Designing a minibinder against a bacterial DUF4440 protein

The target was a bacterial DUF4440 domain-containing protein, or possibly one domain of it. Its binding site combined strand residues with proline-rich loops and offered aromatic side chains alongside a few charged ones.

Target sequence: MGPGRCEAAPRGLGEGGHMGSSKEQAIFDEIVAFGQAWNRGDARAAASFFSEDAVRVDASGNVQQGRAEIEAAYYRLFHETMPGAVAKIDRGTIRTLSPVLAVWQAGLEISMPGSGPPLRGHVVQVMEKVGGRWRIVESHPKFFWSPFRPAT

The starting design was this 93-residue minibinder: MRLRAEARLVSPEDADDDDADADYWEVQLVDLDDGETVYLRWAGDDPDVRGKPAYAVNEDGEITRFVTDPDELDEIYDAAEEAVREFLRRARR

All structures and outcomes here were computed predictions, untested by experiment. Each candidate was made from the best design so far and compared with it, and its mutations were carried forward only if it did better.

The first candidate changed binder isoleucine 63 to histidine and was much less likely to bind, by the model. Ile63, in a loop, had rested against target Leu119, Phe143, Phe144 and Trp145, with a backbone hydrogen bond to Phe143. With histidine, the binder could not be placed reliably. A polar ring probably suited this hydrophobic patch poorly.

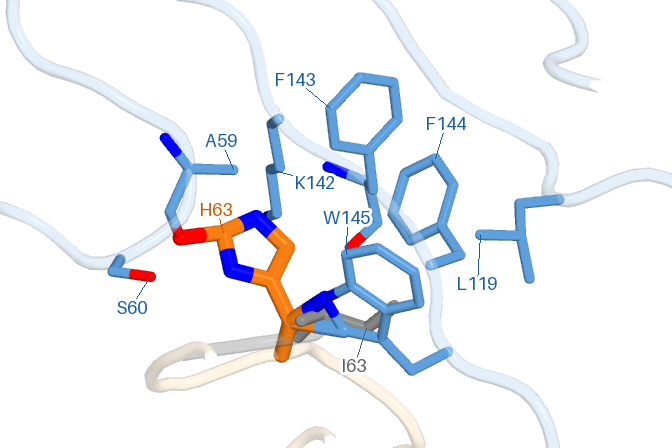
Binder isoleucine 63 to histidine, with the old side chain in gray, the new one in orange and target residues, including Leu119, Phe143 and Trp145, in blue. These views use one predicted model apiece and draw its polar contacts as dashes; the discussion ignores those that don't recur across predictions.

Mutating binder arginine 41 to tyrosine was predicted to be very damaging. From the third strand, Arg41 had lain against target Pro117 and Trp145 and hydrogen bonded to Ser146. No convincing complex emerged, perhaps because a rigid ring could not reproduce arginine's flexible reach.

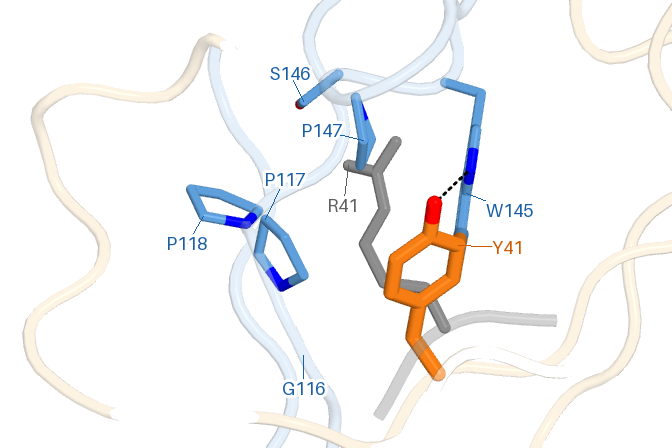
Binder arginine 41 to tyrosine, near target Pro117, Trp145 and Ser146.

Binder threonine 64 to leucine, in the fifth strand, was predicted to impair binding. Thr64 had only grazed target Ala59 and Ser60, yet the binder's placement became uncertain. Such marginal contacts did not explain the loss.

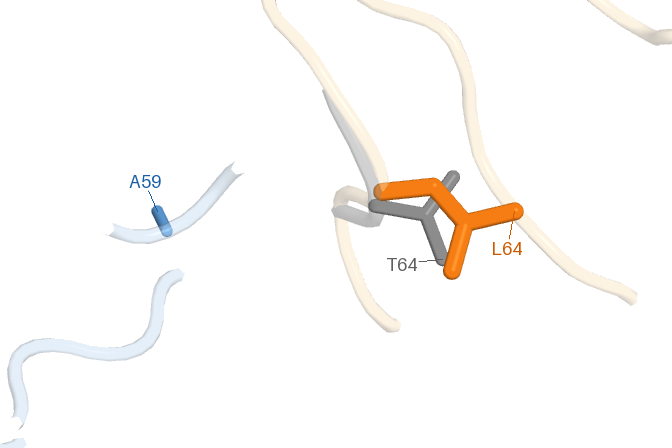
Binder threonine 64 to leucine, beside target Ala59.

Changing binder leucine 40 to glutamate made binding less likely, by the model. Leu40, in the third strand, had scarcely reached target Trp145, and the candidate had no dependable bound arrangement. Replacing a hydrophobic side chain with a charge may have disturbed the binder's own fold.

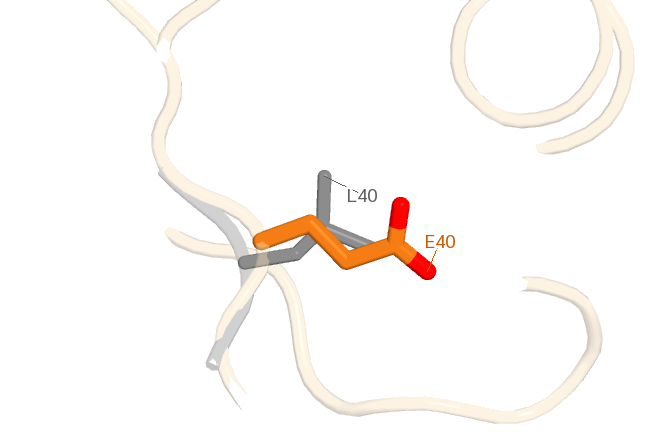
Binder leucine 40 to glutamate, overlaid on the earlier design's pose, with no target residue close enough to draw.

The next candidate changed binder isoleucine 63 to tryptophan, which was predicted to impair binding severely. The fit against target Leu119 and Phe143 through Trp145 gave way to an uncertain complex. Since tryptophan is largely hydrophobic, this suggested that size and shape mattered here, and might have counted against histidine too.

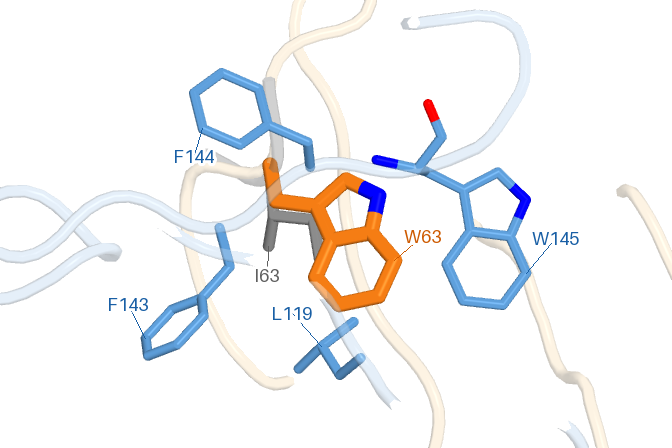
Binder isoleucine 63 to tryptophan, overlaid on the earlier pose beside target Leu119, Phe143, Phe144 and Trp145.

Binder arginine 8 to tyrosine was predicted to be highly advantageous. Arg8, in the first strand, had made no lasting contact, whereas Tyr8 lay against target Phe148 and Pro150. Aromatic rings pack well against both phenylalanine and proline, which plausibly explained the gain. Binder Glu26 also gained contact with target Phe148 and a hydrogen bond to Trp145, while binder Phe66 let go of target Ser60 and Phe143. This candidate became the best design so far.

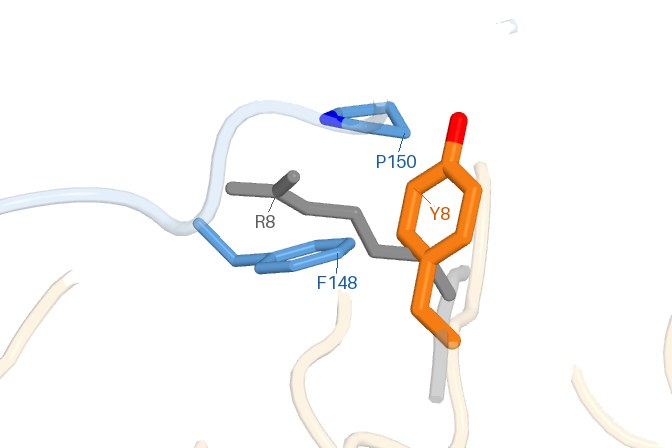
Binder arginine 8 to tyrosine, with target Phe148 and Pro150.

A candidate combining binder valine 10 to alanine, glutamate 26 to arginine and arginine 41 to proline was far less likely to bind, by the model. Val10 had touched target Phe148, binder Glu26 had met target Trp145, Pro147 and Phe148, and binder Arg41 had spanned target Pro117 and Trp145. No reliable complex remained. Proline may have disrupted the strand, but the mutations' effects could not be separated.

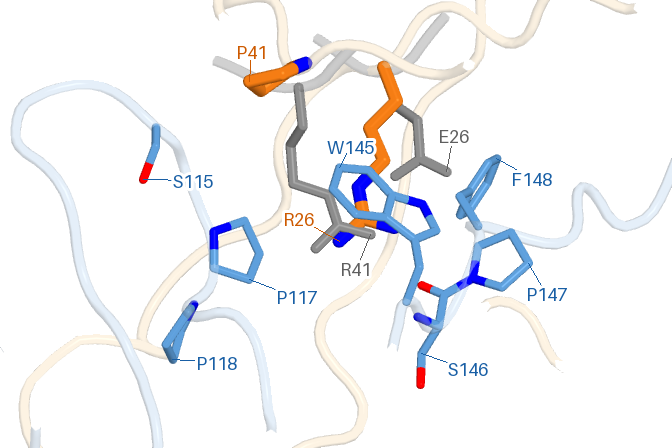
Binder arginine 41 to proline and glutamate 26 to arginine, overlaid on the earlier pose near target Pro117, Trp145 and Phe148.

Together, binder arginine 41 to proline, isoleucine 63 to valine and phenylalanine 66 to tyrosine were predicted to be very damaging. The first two altered residues that had touched target Trp145, while binder Phe66, in the fifth strand, had leaned on target Thr81 and Met82. Placement was again uncertain, making the shared proline a reasonable but unproven suspect.

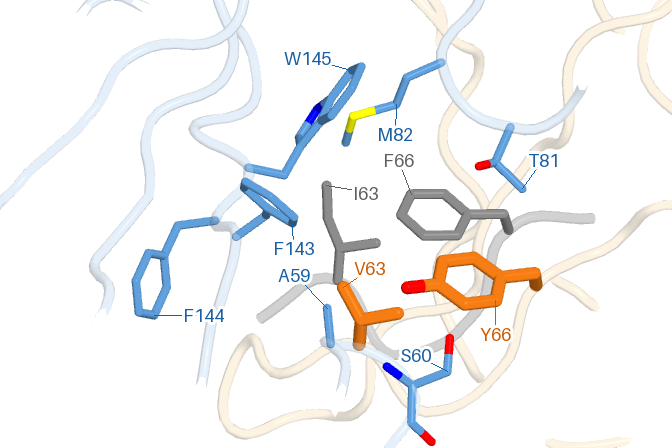
Binder isoleucine 63 to valine and phenylalanine 66 to tyrosine, overlaid on the earlier pose near target Thr81, Met82 and Phe143.

Binder aspartate 16 to proline, aspartate 19 to asparagine and isoleucine 63 to valine, all in loops, were together predicted to improve binding. Pro16 traded a hydrogen bond to the backbone of target Arg149 for packing against Ser146 and Phe148. Binder Asp19 had sat near the like charge of target Glu109, whereas neutral asparagine hydrogen bonded to that glutamate and to the backbone of target Pro118. Binder Val63 kept its hold on target Phe143 and Phe144 but no longer reached Leu119 or Trp145. Relief of charge repulsion may have helped, although no mutation was tested alone. All three joined Tyr8 in the best design so far.

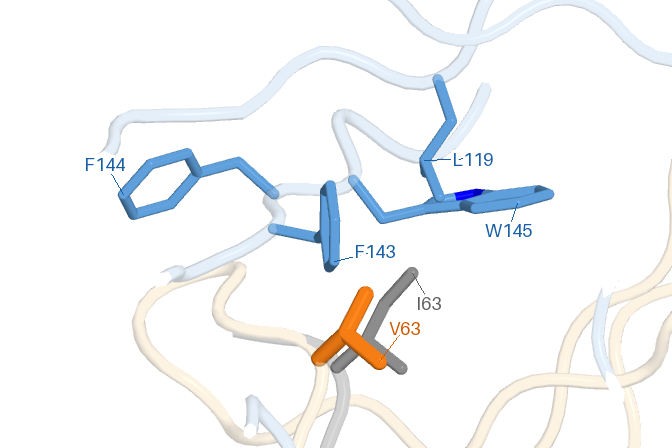
Binder isoleucine 63 to valine, with target Leu119, Phe143, Phe144 and Trp145.

Binder alanine 43 to proline, in the third strand, was predicted to be tolerated, with no clear gain. Proline has no amide hydrogen, and the backbone hydrogen bond to target Gly114 disappeared, though the ring touched Gly114 and Ser115. A new backbone hydrogen bond between binder Arg41 and target Gly116 may have compensated. The mutation was not kept.

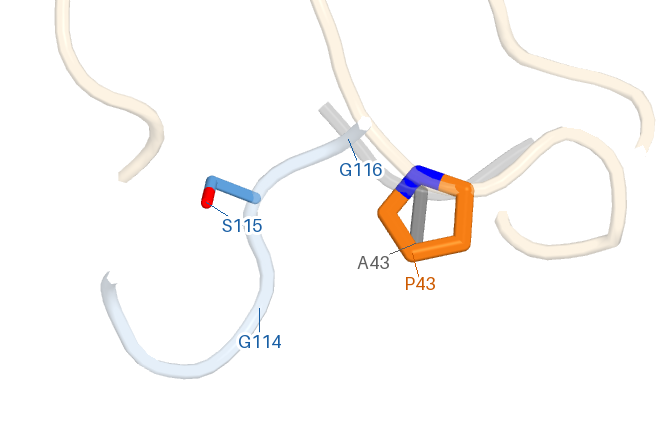
Binder alanine 43 to proline, beside target Gly114, Ser115 and Gly116.

With binder tyrosine 55 changed to phenylalanine, binding was much less likely, by the model. Tyr55, in the fourth strand, had nestled against target Leu119 and Trp145, and removing its hydroxyl left no trustworthy placement. The contacts did not explain this, as the hydroxyl had shown no hydrogen bond to the target.

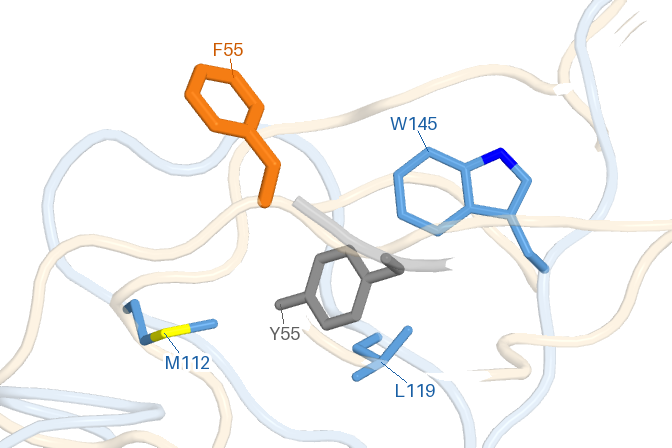
Binder tyrosine 55 to phenylalanine, overlaid on the earlier pose near target Met112, Leu119 and Trp145.

Mutating binder glutamate 26 to aspartate, in the second strand, was predicted to be damaging. Aspartate still touched target Phe148 and hydrogen bonded to its backbone, but lost Trp145 and Pro147. Binder Asn19 also lost its hydrogen bond to target Glu109. With the charge unchanged, side-chain length seemed to be what mattered.

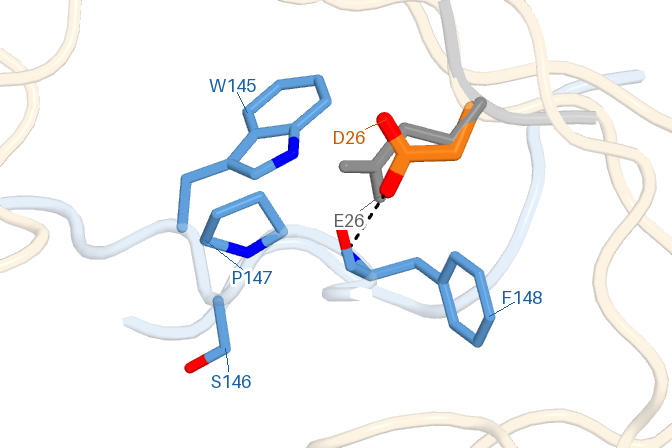
Binder glutamate 26 to aspartate, with target Trp145 through Phe148.

Binder glutamine 28 to glutamate, leucine 40 to valine and tyrosine 55 to phenylalanine were jointly predicted to impair binding greatly. Gln28 had hydrogen bonded to the backbone of target Phe148, and the other two had lain near target Trp145. The complex became uncertain. The mutation at position 55 might have sufficed, given its result alone, so little could be inferred about its companions.

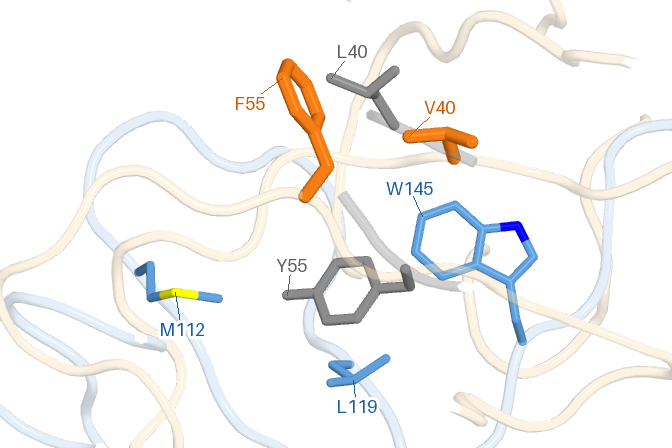
Binder tyrosine 55 to phenylalanine and leucine 40 to valine, overlaid on the earlier pose near target Met112, Leu119 and Trp145.

Another candidate carried binder valine 10 to alanine, asparagine 19 to glycine and glutamate 62 to tryptophan, and was far less likely to bind, by the model. Ala10 still touched target Phe148, but binder Gly19 lacked the hydrogen bonds to target Glu109 and Pro118. Binder Trp62, in a loop, lay against target Lys142 and Phe144 without glutamate's salt bridge to the lysine. The added bulk apparently did not repay the lost polar interactions.

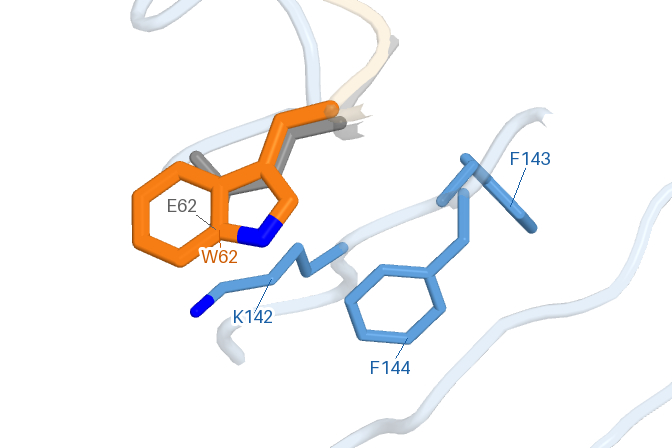
Binder glutamate 62 to tryptophan, with target Lys142, Phe143 and Phe144.

Binder tyrosine 24 to methionine, in the second strand, was predicted to be highly damaging. Tyrosine had rested on target Pro117, and methionine reached Gly116 and Phe148 as well. However, binder Tyr8 shifted from target Phe148 and Pro150 to Arg149, and binder Asn19 lost its bond to target Glu109. The new local contacts may have displaced more useful ones.

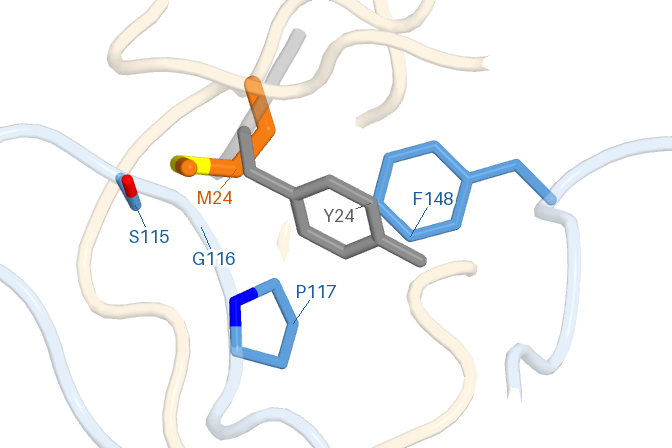
Binder tyrosine 24 to methionine, near target Gly116, Pro117 and Phe148.

Combining binder tyrosine 8 to leucine, arginine 41 to leucine and tyrosine 55 to asparagine was predicted to impair binding sharply. Leu8 kept target Phe148 but not Pro150, while binder Leu41 and Asn55 made no persistent contact. Binder Leu40 replaced Tyr39 against target Trp145 and Pro147. The smaller side chains probably covered this surface less well, though none could be blamed individually.

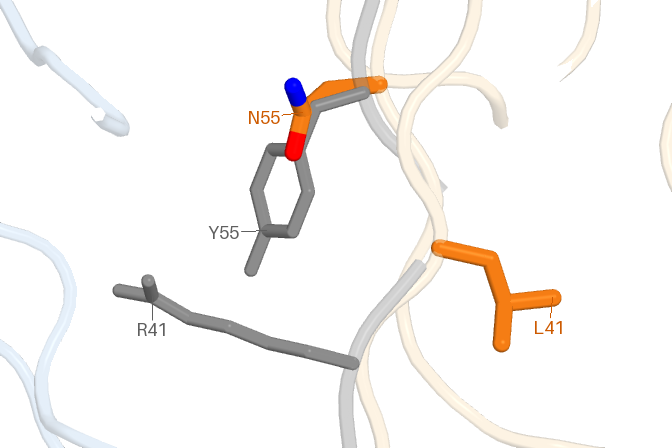
Binder arginine 41 to leucine and tyrosine 55 to asparagine, with the old binder overlaid on the new pose and no target residue close enough to draw.

With binder alanine 43 to proline, valine 49 to proline and tyrosine 55 to phenylalanine, the candidate was about as likely to bind as the best design so far, by the model. Pro43 touched target Ser115, binder loop position 49 still made no steady contact, and binder Phe55 sat against target Leu119 and Trp145 as tyrosine had. The hydroxyl was therefore dispensable in this setting, possibly because binder Arg41 again formed a backbone hydrogen bond with target Gly116. These mutations were not kept.

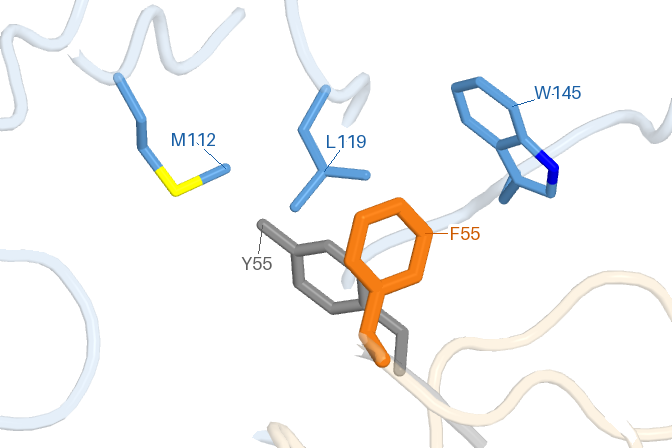
Binder tyrosine 55 to phenylalanine, with target Met112, Leu119 and Trp145.

Changing binder alanine 43 to serine was predicted to be tolerated, without clear benefit. Serine preserved the backbone hydrogen bond with target Gly114, an interaction that does not involve the side chain, and binder Arg41 gained a hydrogen bond to the backbone of target Ser146. Alanine was retained.

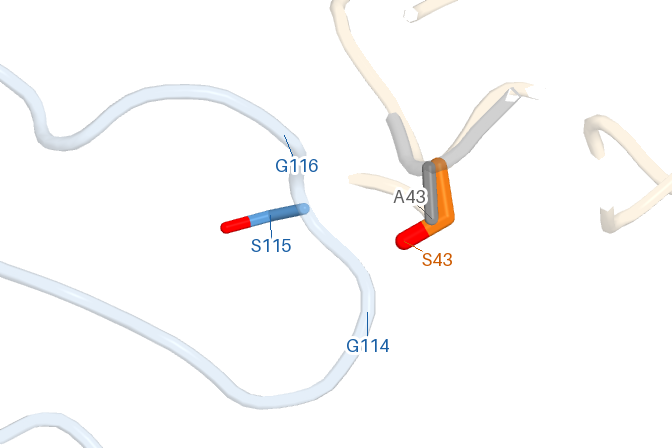
Binder alanine 43 to serine, beside target Gly114, Ser115 and Gly116.

The best design overall carried arginine 8 to tyrosine, aspartate 16 to proline, aspartate 19 to asparagine and isoleucine 63 to valine. By the model, it was much more likely to bind than the start, and its interface was predicted with confidence.

Final sequence: MRLRAEAYLVSPEDAPDDNADADYWEVQLVDLDDGETVYLRWAGDDPDVRGKPAYAVNEDGEVTRFVTDPDELDEIYDAAEEAVREFLRRARR

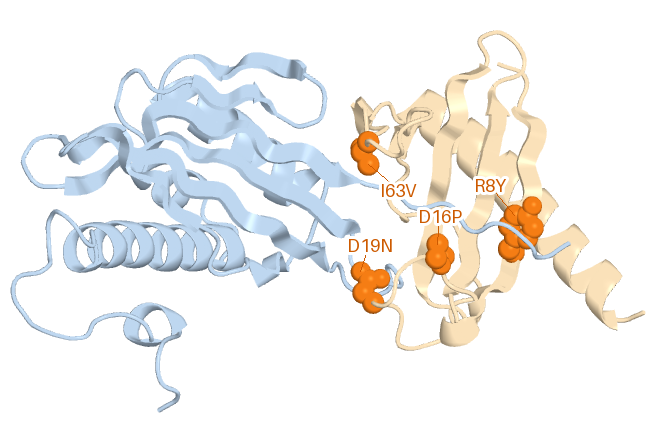
The whole final complex, with the target in pale blue, the binder in pale orange and side chains that differ from the start as orange spheres.

Overall, the predictions favored a binder that covered the target's aromatic and proline-rich stretch from Phe143 to Pro150. The clearest gain came from an aromatic ring at binder position 8, against target Phe148 and Pro150. Around target Trp145, they favored the long side chains of binder Glu26 and Arg41 and a ring at position 55, where tyrosine was more dependable than phenylalanine. Binder position 63 suited a branched aliphatic residue, its backbone paired with target Phe143, and binder Tyr24 was preferred to methionine beside target Pro117.

The predictions also favored neutral binder Asn19 facing target Glu109, acidic binder Glu62 facing target Lys142 and binder Pro16 against target Phe148, though that evidence came only from combined mutations. Binder position 43 accepted alanine, serine or proline. The changes to avoid in the binder were bulky rings at 63, tyrosine and probably proline at 41, a shorter acid at 26, and glutamate at 40 or leucine at 64, even though those last two positions hardly met the target.